# Reading a minibinder interface on a Tsi6 domain

The surface this binder covers is a run of loop and helix on a Tsi6 domain-containing protein from Gammaproteobacteria. It offers exposed backbone, small polar side chains, an isoleucine and charges of both signs. The binder is an 80-residue helical miniprotein. Every structure and change in binding described here comes from computation, not experiment.

Target sequence: MDYRMLAECSDTAIKKIFQQINDEGSSEVLESIKQQMIFIRDNALEGKNPALALEAGRQFTYGILASREFASPKELELKEYIDKVSRVLDDD

Starting binder: SIAAIFEAYAPDFTPKKEEQEVFADALKKVRETGSPDKEVVRAIVEEAFKKYGMADTEYNRRELKLFVNIARAVLKKEAQ

The binder's first helix and the loop after it meet target residues Gly57 to Thr61, along with Ser32, Gln36, Ile64 and Arg68. Its fourth helix lies across Gln59 and Gly63 to Arg68, reaching Lys79 and Asp83. Substitutions are always in the binder, and each mutant is compared with the reference, the best design so far.

## Mutant 1

Ala10 to Gly with Ile70 to Lys is expected to hurt badly. The original residues only graze the target's Thr61 and Gln59, and the mutant has no reliable docked structure. Glycine may loosen the loop, or lysine may disturb the binder's own packing.

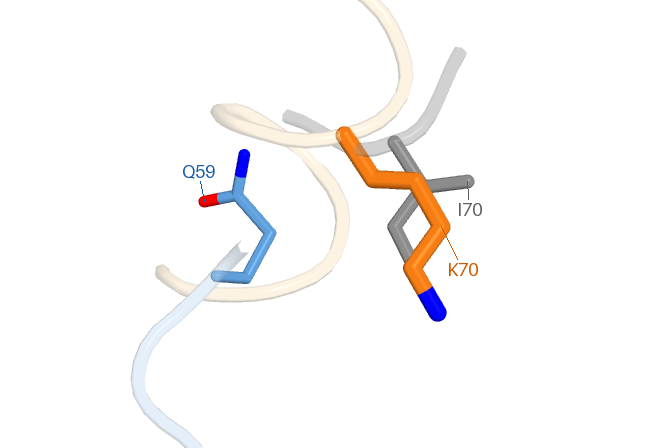
Ile70 to Lys near target Gln59, overlaid on the earlier pose, with the old side chain gray, the new one orange and the target blue. In every panel, a dashed line is a polar contact in that particular model; a bond that most other predictions lack is treated as absent in the text.

## Mutant 2

Glu19 to Asn and Tyr59 to Ile leave predicted binding about level. Both positions lose touch with target Arg68, and the isoleucine rests only on Ser67, no longer reaching Ile64. New contacts may compensate: binder Phe13 meets target Thr61, while Asn69 and Ile70 engage target Gln59. The reference stays.

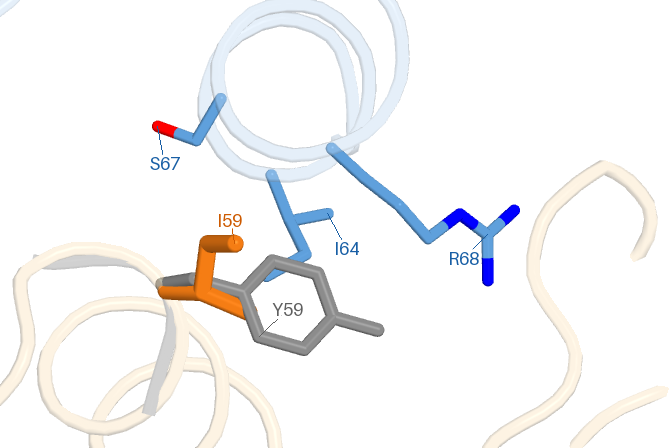
Tyr59 to Ile beside target Ile64, Ser67 and Arg68.

## Mutant 3

Combining Tyr9 to His, Glu19 to Lys and Leu66 to Met gives a poorer predicted binder. His9 keeps the tyrosine's contacts and adds a hydrogen bond to the target's Gly57 backbone. However, Lys19 cannot pair with target Arg68, Met66 gives up Ile64, and binder Tyr59 loses its hydrogen bond to Arg68.

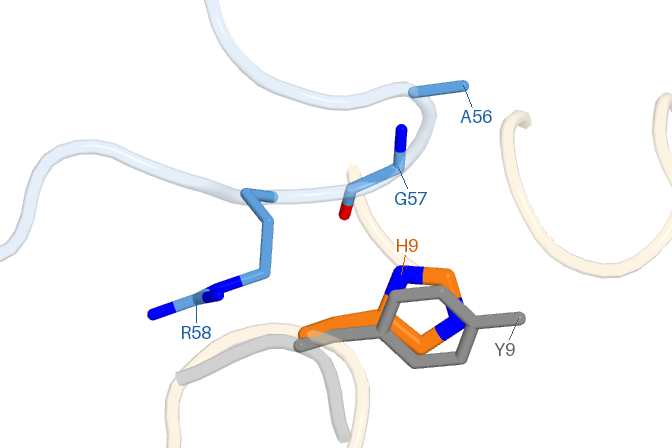
Tyr9 to His beside target Ala56, Gly57 and Arg58.

## Mutant 4

Asp12 to Phe plus Tyr59 to Gln underperforms severely in silico, leaving no trustworthy pose. Asp12 normally hydrogen-bonds to the target's Ser32, Gln36 and Thr61, which a phenyl ring cannot do. The tyrosine's broad packing surface goes too, so either substitution could be responsible.

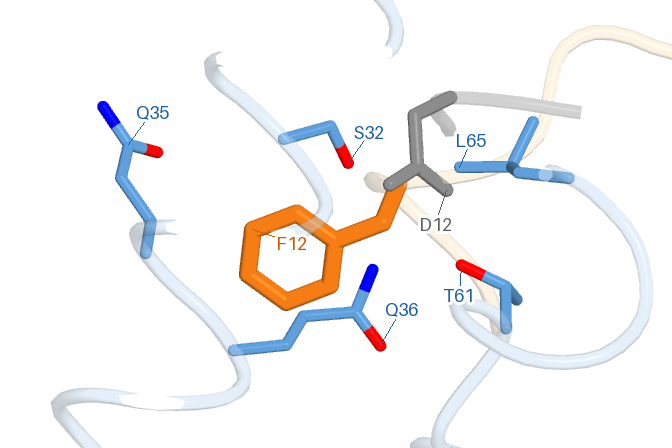
Asp12 to Phe among target Ser32, Gln35, Gln36, Thr61 and Leu65.

## Mutant 5

Together, Phe13 to Glu, Tyr59 to His and Arg62 to Leu are expected to reduce affinity. Glu13 takes over Glu19's salt bridge to target Arg68, and His59 hydrogen-bonds to Ser67 instead of Arg68. Leu62 packs against target Gly63 and Ile64 but forfeits the arginine's hydrogen bonds and its bridge to Asp83, a plausible cost.

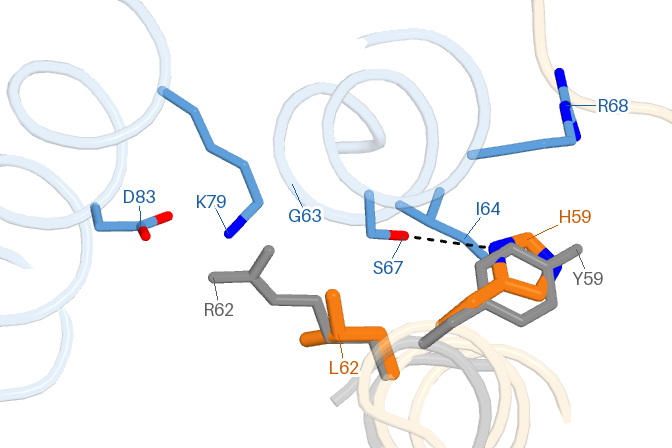
Arg62 to Leu and Tyr59 to His near target Gly63, Ile64, Ser67, Arg68 and Asp83.

## Mutant 6

Lys16 to His with Glu58 to Tyr makes a much poorer predicted binder. His16 settles against target Arg68 and Tyr58 hydrogen-bonds to Asp83, but the glutamate's links to Ser67 and Lys79 vanish. Binder Arg62 also sheds hydrogen bonds. A neutral ring seems a poor replacement for an acid facing lysine.

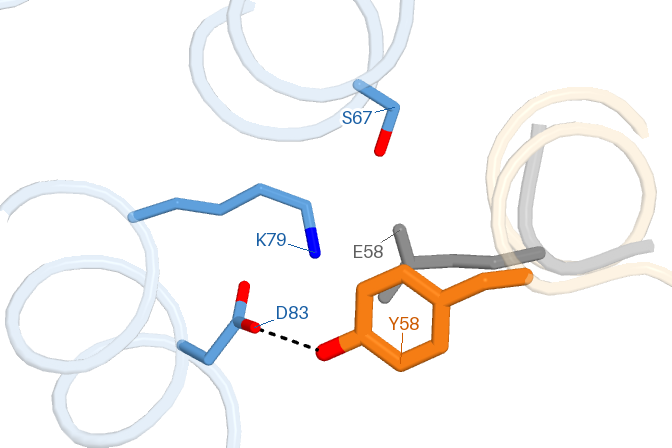
Glu58 to Tyr near target Ser67, Lys79 and Asp83.

## Mutant 7

Asp12 to Asn, Arg62 to His and Ile70 to Val are jointly expected to hurt. Asn12 holds target Ser32 but releases Gln36 and Thr61, perhaps because an amide accepts hydrogen bonds less well than a carboxylate. His62 loses the bridge to target Asp83, while position 70 remains peripheral.

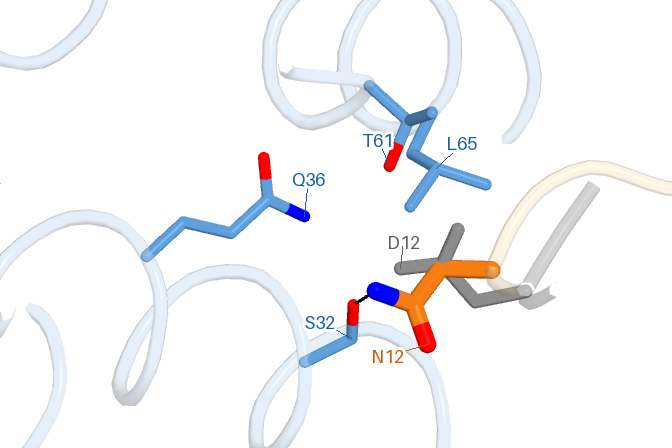
Asp12 to Asn among target Ser32, Gln36, Thr61 and Leu65.

## Mutant 8

The mutant carrying Arg62 to Leu, Leu66 to Val and Asn69 to Phe underperforms in silico. Val66 and Phe69 keep their predecessors' packing partners. Leu62 merely brushes target Gly63 and cannot pair with Asp83, again suggesting that this position wants a positive charge.

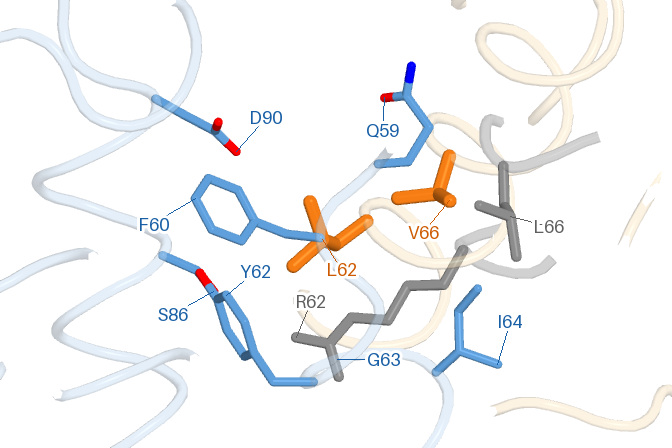
Arg62 to Leu and Leu66 to Val near target Gln59, Gly63 and Ile64.

## Mutant 9

Ala4 to Tyr, Thr14 to Glu and Glu58 to Asp are expected to enhance affinity, and all carry into a new reference. Asp58 retains target Ser67 and Lys79, and the shorter acid may ease repulsion from Asp83. Position 4 stays off the interface, while Glu14 loses the backbone hydrogen bond to target Arg68 in this model. No substitution can claim sole credit.

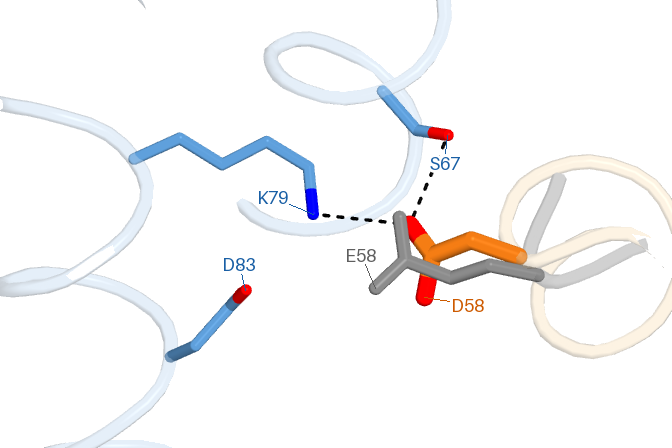
Glu58 to Asp near target Ser67, Lys79 and Asp83.

## Mutant 10

With Ala8 to Gly and Tyr59 to His, predicted affinity drops sharply and no dependable pose emerges. In the reference, Ala8's backbone hydrogen-bonds to target Arg58, and Tyr59 covers Ile64, Ser67 and Arg68. Histidine docked in mutant 5, so a helix loosened by glycine may share the blame.

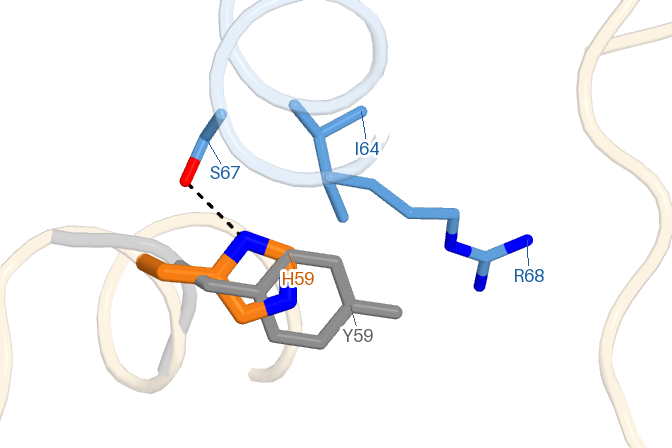
Tyr59 to His beside target Ile64, Ser67 and Arg68.

## Mutant 11

Asp58 to Ser and Tyr59 to Lys are expected to hurt considerably. Ser58 loses the target's Ser67 and Lys79. Lys59 touches only Ser67, abandoning Ile64 and Arg68. Removing an acid and adding a base probably suits this positively charged patch poorly.

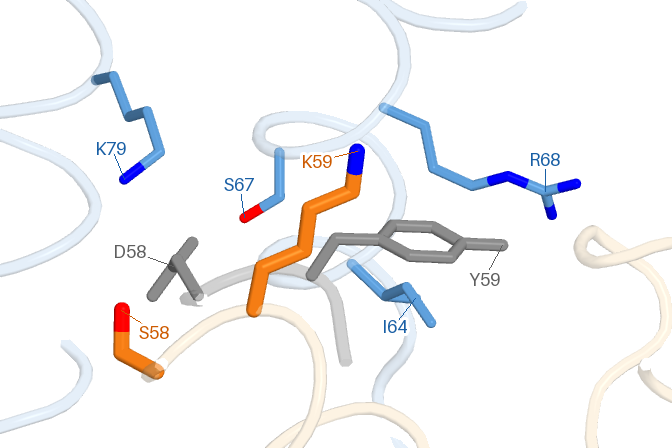
Tyr59 to Lys and Asp58 to Ser near target Ile64, Ser67, Arg68 and Lys79.

## Mutant 12

Ala24 to Leu with Arg62 to Lys outperforms the reference in silico and replaces it. Lys62 preserves the arginine's packing on target Gly63 and Ile64 and its bridge to Asp83. Leu24 makes no lasting target contact, and binder Asp58 now sits near Asp83. The contacts do not explain the gain.

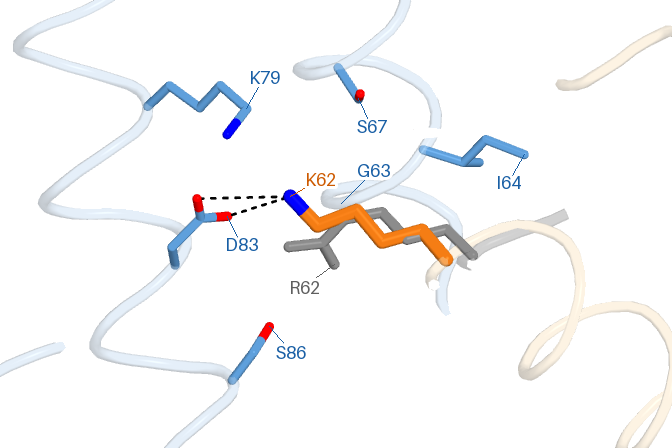
Arg62 to Lys near target Gly63, Ile64, Lys79 and Asp83.

## Mutant 13

Lys62 to Asn plus Lys65 to Ile is expected to reduce affinity greatly. The lysines' salt bridges to target Asp83 and Asp90 disappear. Asn62 gains a hydrogen bond to target Ser67, but binder Asp58 and Tyr59 lose theirs. Neutral side chains apparently cannot satisfy this acidic stretch.

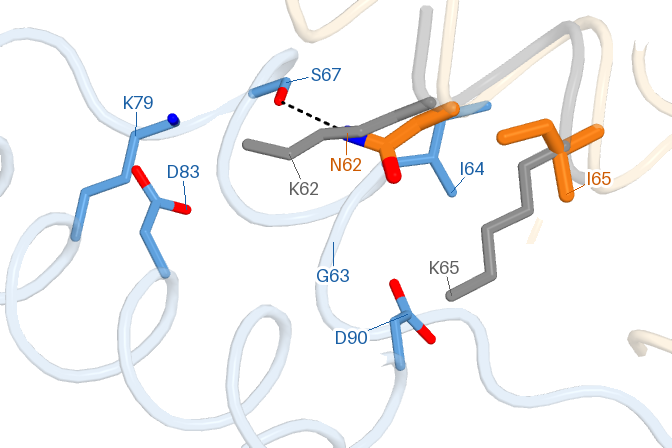
Lys62 to Asn and Lys65 to Ile near target Ser67, Asp83 and Asp90.

## Mutant 14

Pro11 to Glu and Glu63 to Leu are expected to help, and the pair becomes the reference. Glu11 turns simple packing against target Arg58 into a salt bridge. Leu63 meets target Ile64 as the glutamate did, now matching one hydrophobic side chain with another, and binder Phe13 gains Thr61. Either substitution could contribute.

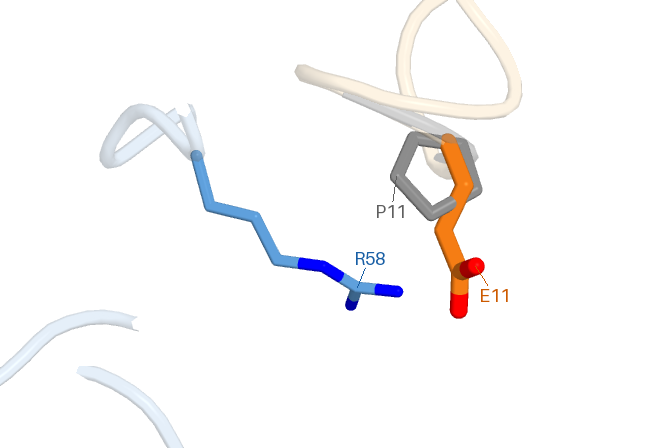
Pro11 to Glu beside target Arg58.

## Mutant 15

Glu19 to Lys with Tyr59 to Phe yields a poorer predicted binder. Phe59 packs like tyrosine but lacks the hydroxyl to hydrogen-bond with target Arg68. Glu19's salt bridge and a restored backbone bond from binder Glu14 to that arginine also go. Since mutant 2 tolerated losses at Arg68, lysine's positive charge may matter too.

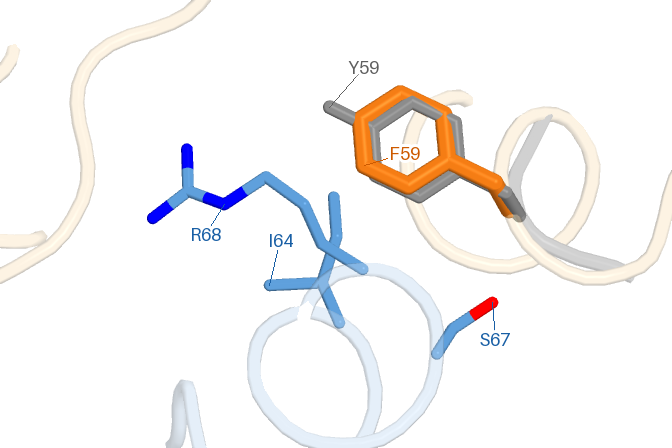
Tyr59 to Phe beside target Ile64, Ser67 and Arg68.

## Mutant 16

Phe13 to Leu and Asn69 to Gln underperform by a wide margin in silico. Phenylalanine spans the target's Thr61, Ile64 and Arg68, whereas leucine reaches only Ile64. The longer Gln69 loses the hydrogen bond to target Gln59, and binder Leu63 slips off Ile64. Conservative swaps can evidently spoil a close fit.

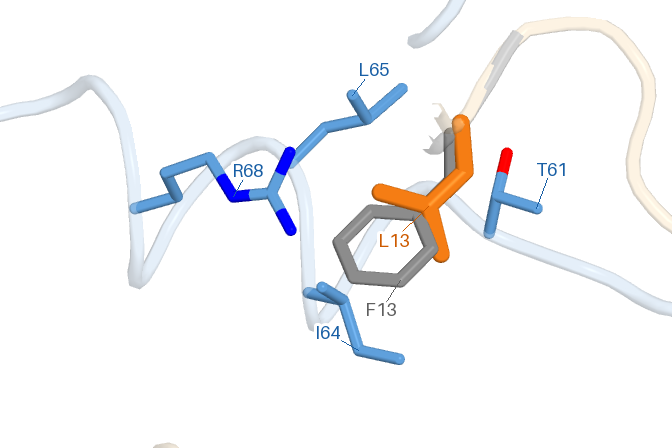
Phe13 to Leu among target Thr61, Ile64, Leu65 and Arg68.

## Mutant 17

Asp58 to Glu, Lys62 to Glu and Leu63 to Ala are expected to lower affinity. Glu58 keeps target Lys79 but loses Ser67, and Ala63 hardly reaches Ile64. Glu62 faces target Asp83 with a like charge, probably turning attraction into repulsion.

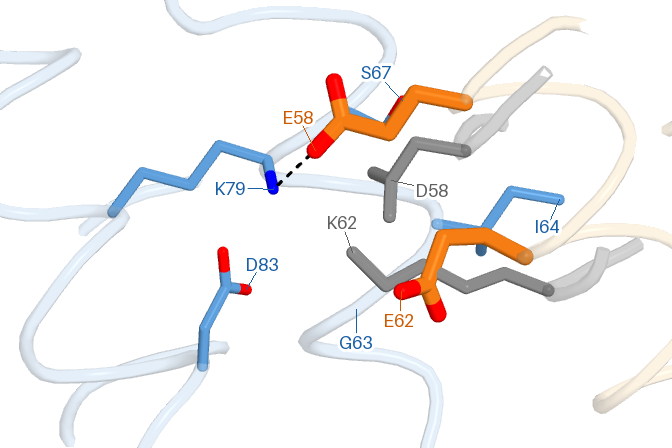
Lys62 to Glu and Asp58 to Glu near target Ser67, Lys79 and Asp83.

## Mutant 18

Ala10 to Gly paired with Tyr59 to Leu is a far poorer predicted binder. Leu59 still touches target Ile64 and Ser67 but loses Arg68 and the backbone bond to Ser67. Gly10, like alanine, only skims the target. Because isoleucine at 59 was tolerated, loop flexibility is also a suspect, as in mutant 1.

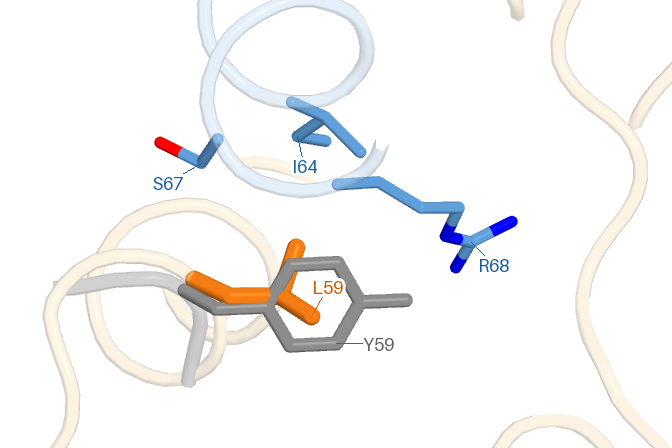
Tyr59 to Leu beside target Ile64, Ser67 and Arg68.

## Mutant 19

Asp12 to Glu with Ala73 to Gly is expected to hurt substantially. Glu12 keeps the charge yet loses the hydrogen bonds to target Ser32, Gln36 and Thr61, suggesting that length matters here. Gly73 gives up a faint contact with target Gly57 and may weaken its helix.

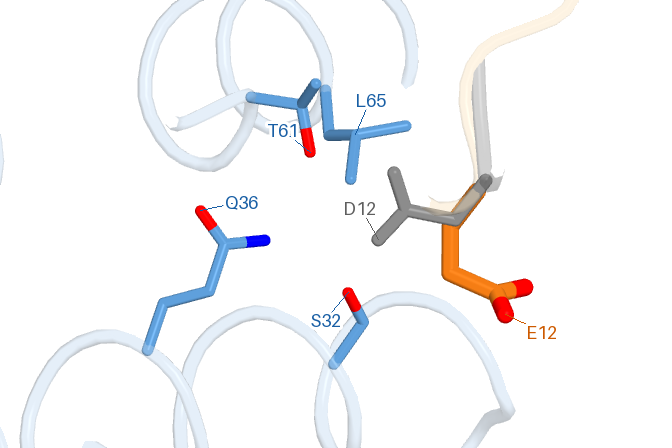
Asp12 to Glu among target Ser32, Gln36, Thr61 and Leu65.

## What this target wants

Mutant 14 is the best design, with a confidently modelled interface and much better predicted binding than the start. It carries Tyr4, Glu11, Glu14, Leu24, Asp58, Lys62 and Leu63.

Final binder: SIAYIFEAYAEDFEPKKEEQEVFLDALKKVRETGSPDKEVVRAIVEEAFKKYGMADTDYNRKLLKLFVNIARAVLKKEAQ

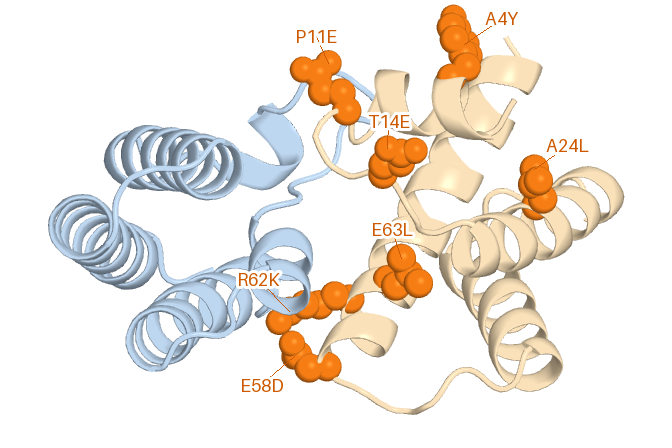
The final complex, with the target pale blue, the binder pale orange and substituted side chains as orange spheres.

Substitutions were always tested in groups, so single-position lessons are inferences. In the binder's loop, the predictions favor a short acid at 12 for target Ser32, Gln36 and Thr61, an aromatic ring at 13 over Ile64, and an acid at 11 facing Arg58.

Along the fourth helix, they favor matched charges: an acid at binder position 58 for target Lys79, and bases at 62 and 65 for Asp83 and Asp90. Binder Leu63 suits target Ile64, and Asn69 fits target Gln59. Tyrosine is the safest choice at binder position 59, although isoleucine held level in one pairing.

The predictions argue against lysine at binder positions 19 or 59 near target Arg68, losing the positive charge at 62, resizing Asp12, and introducing glycine in or beside the contact loop.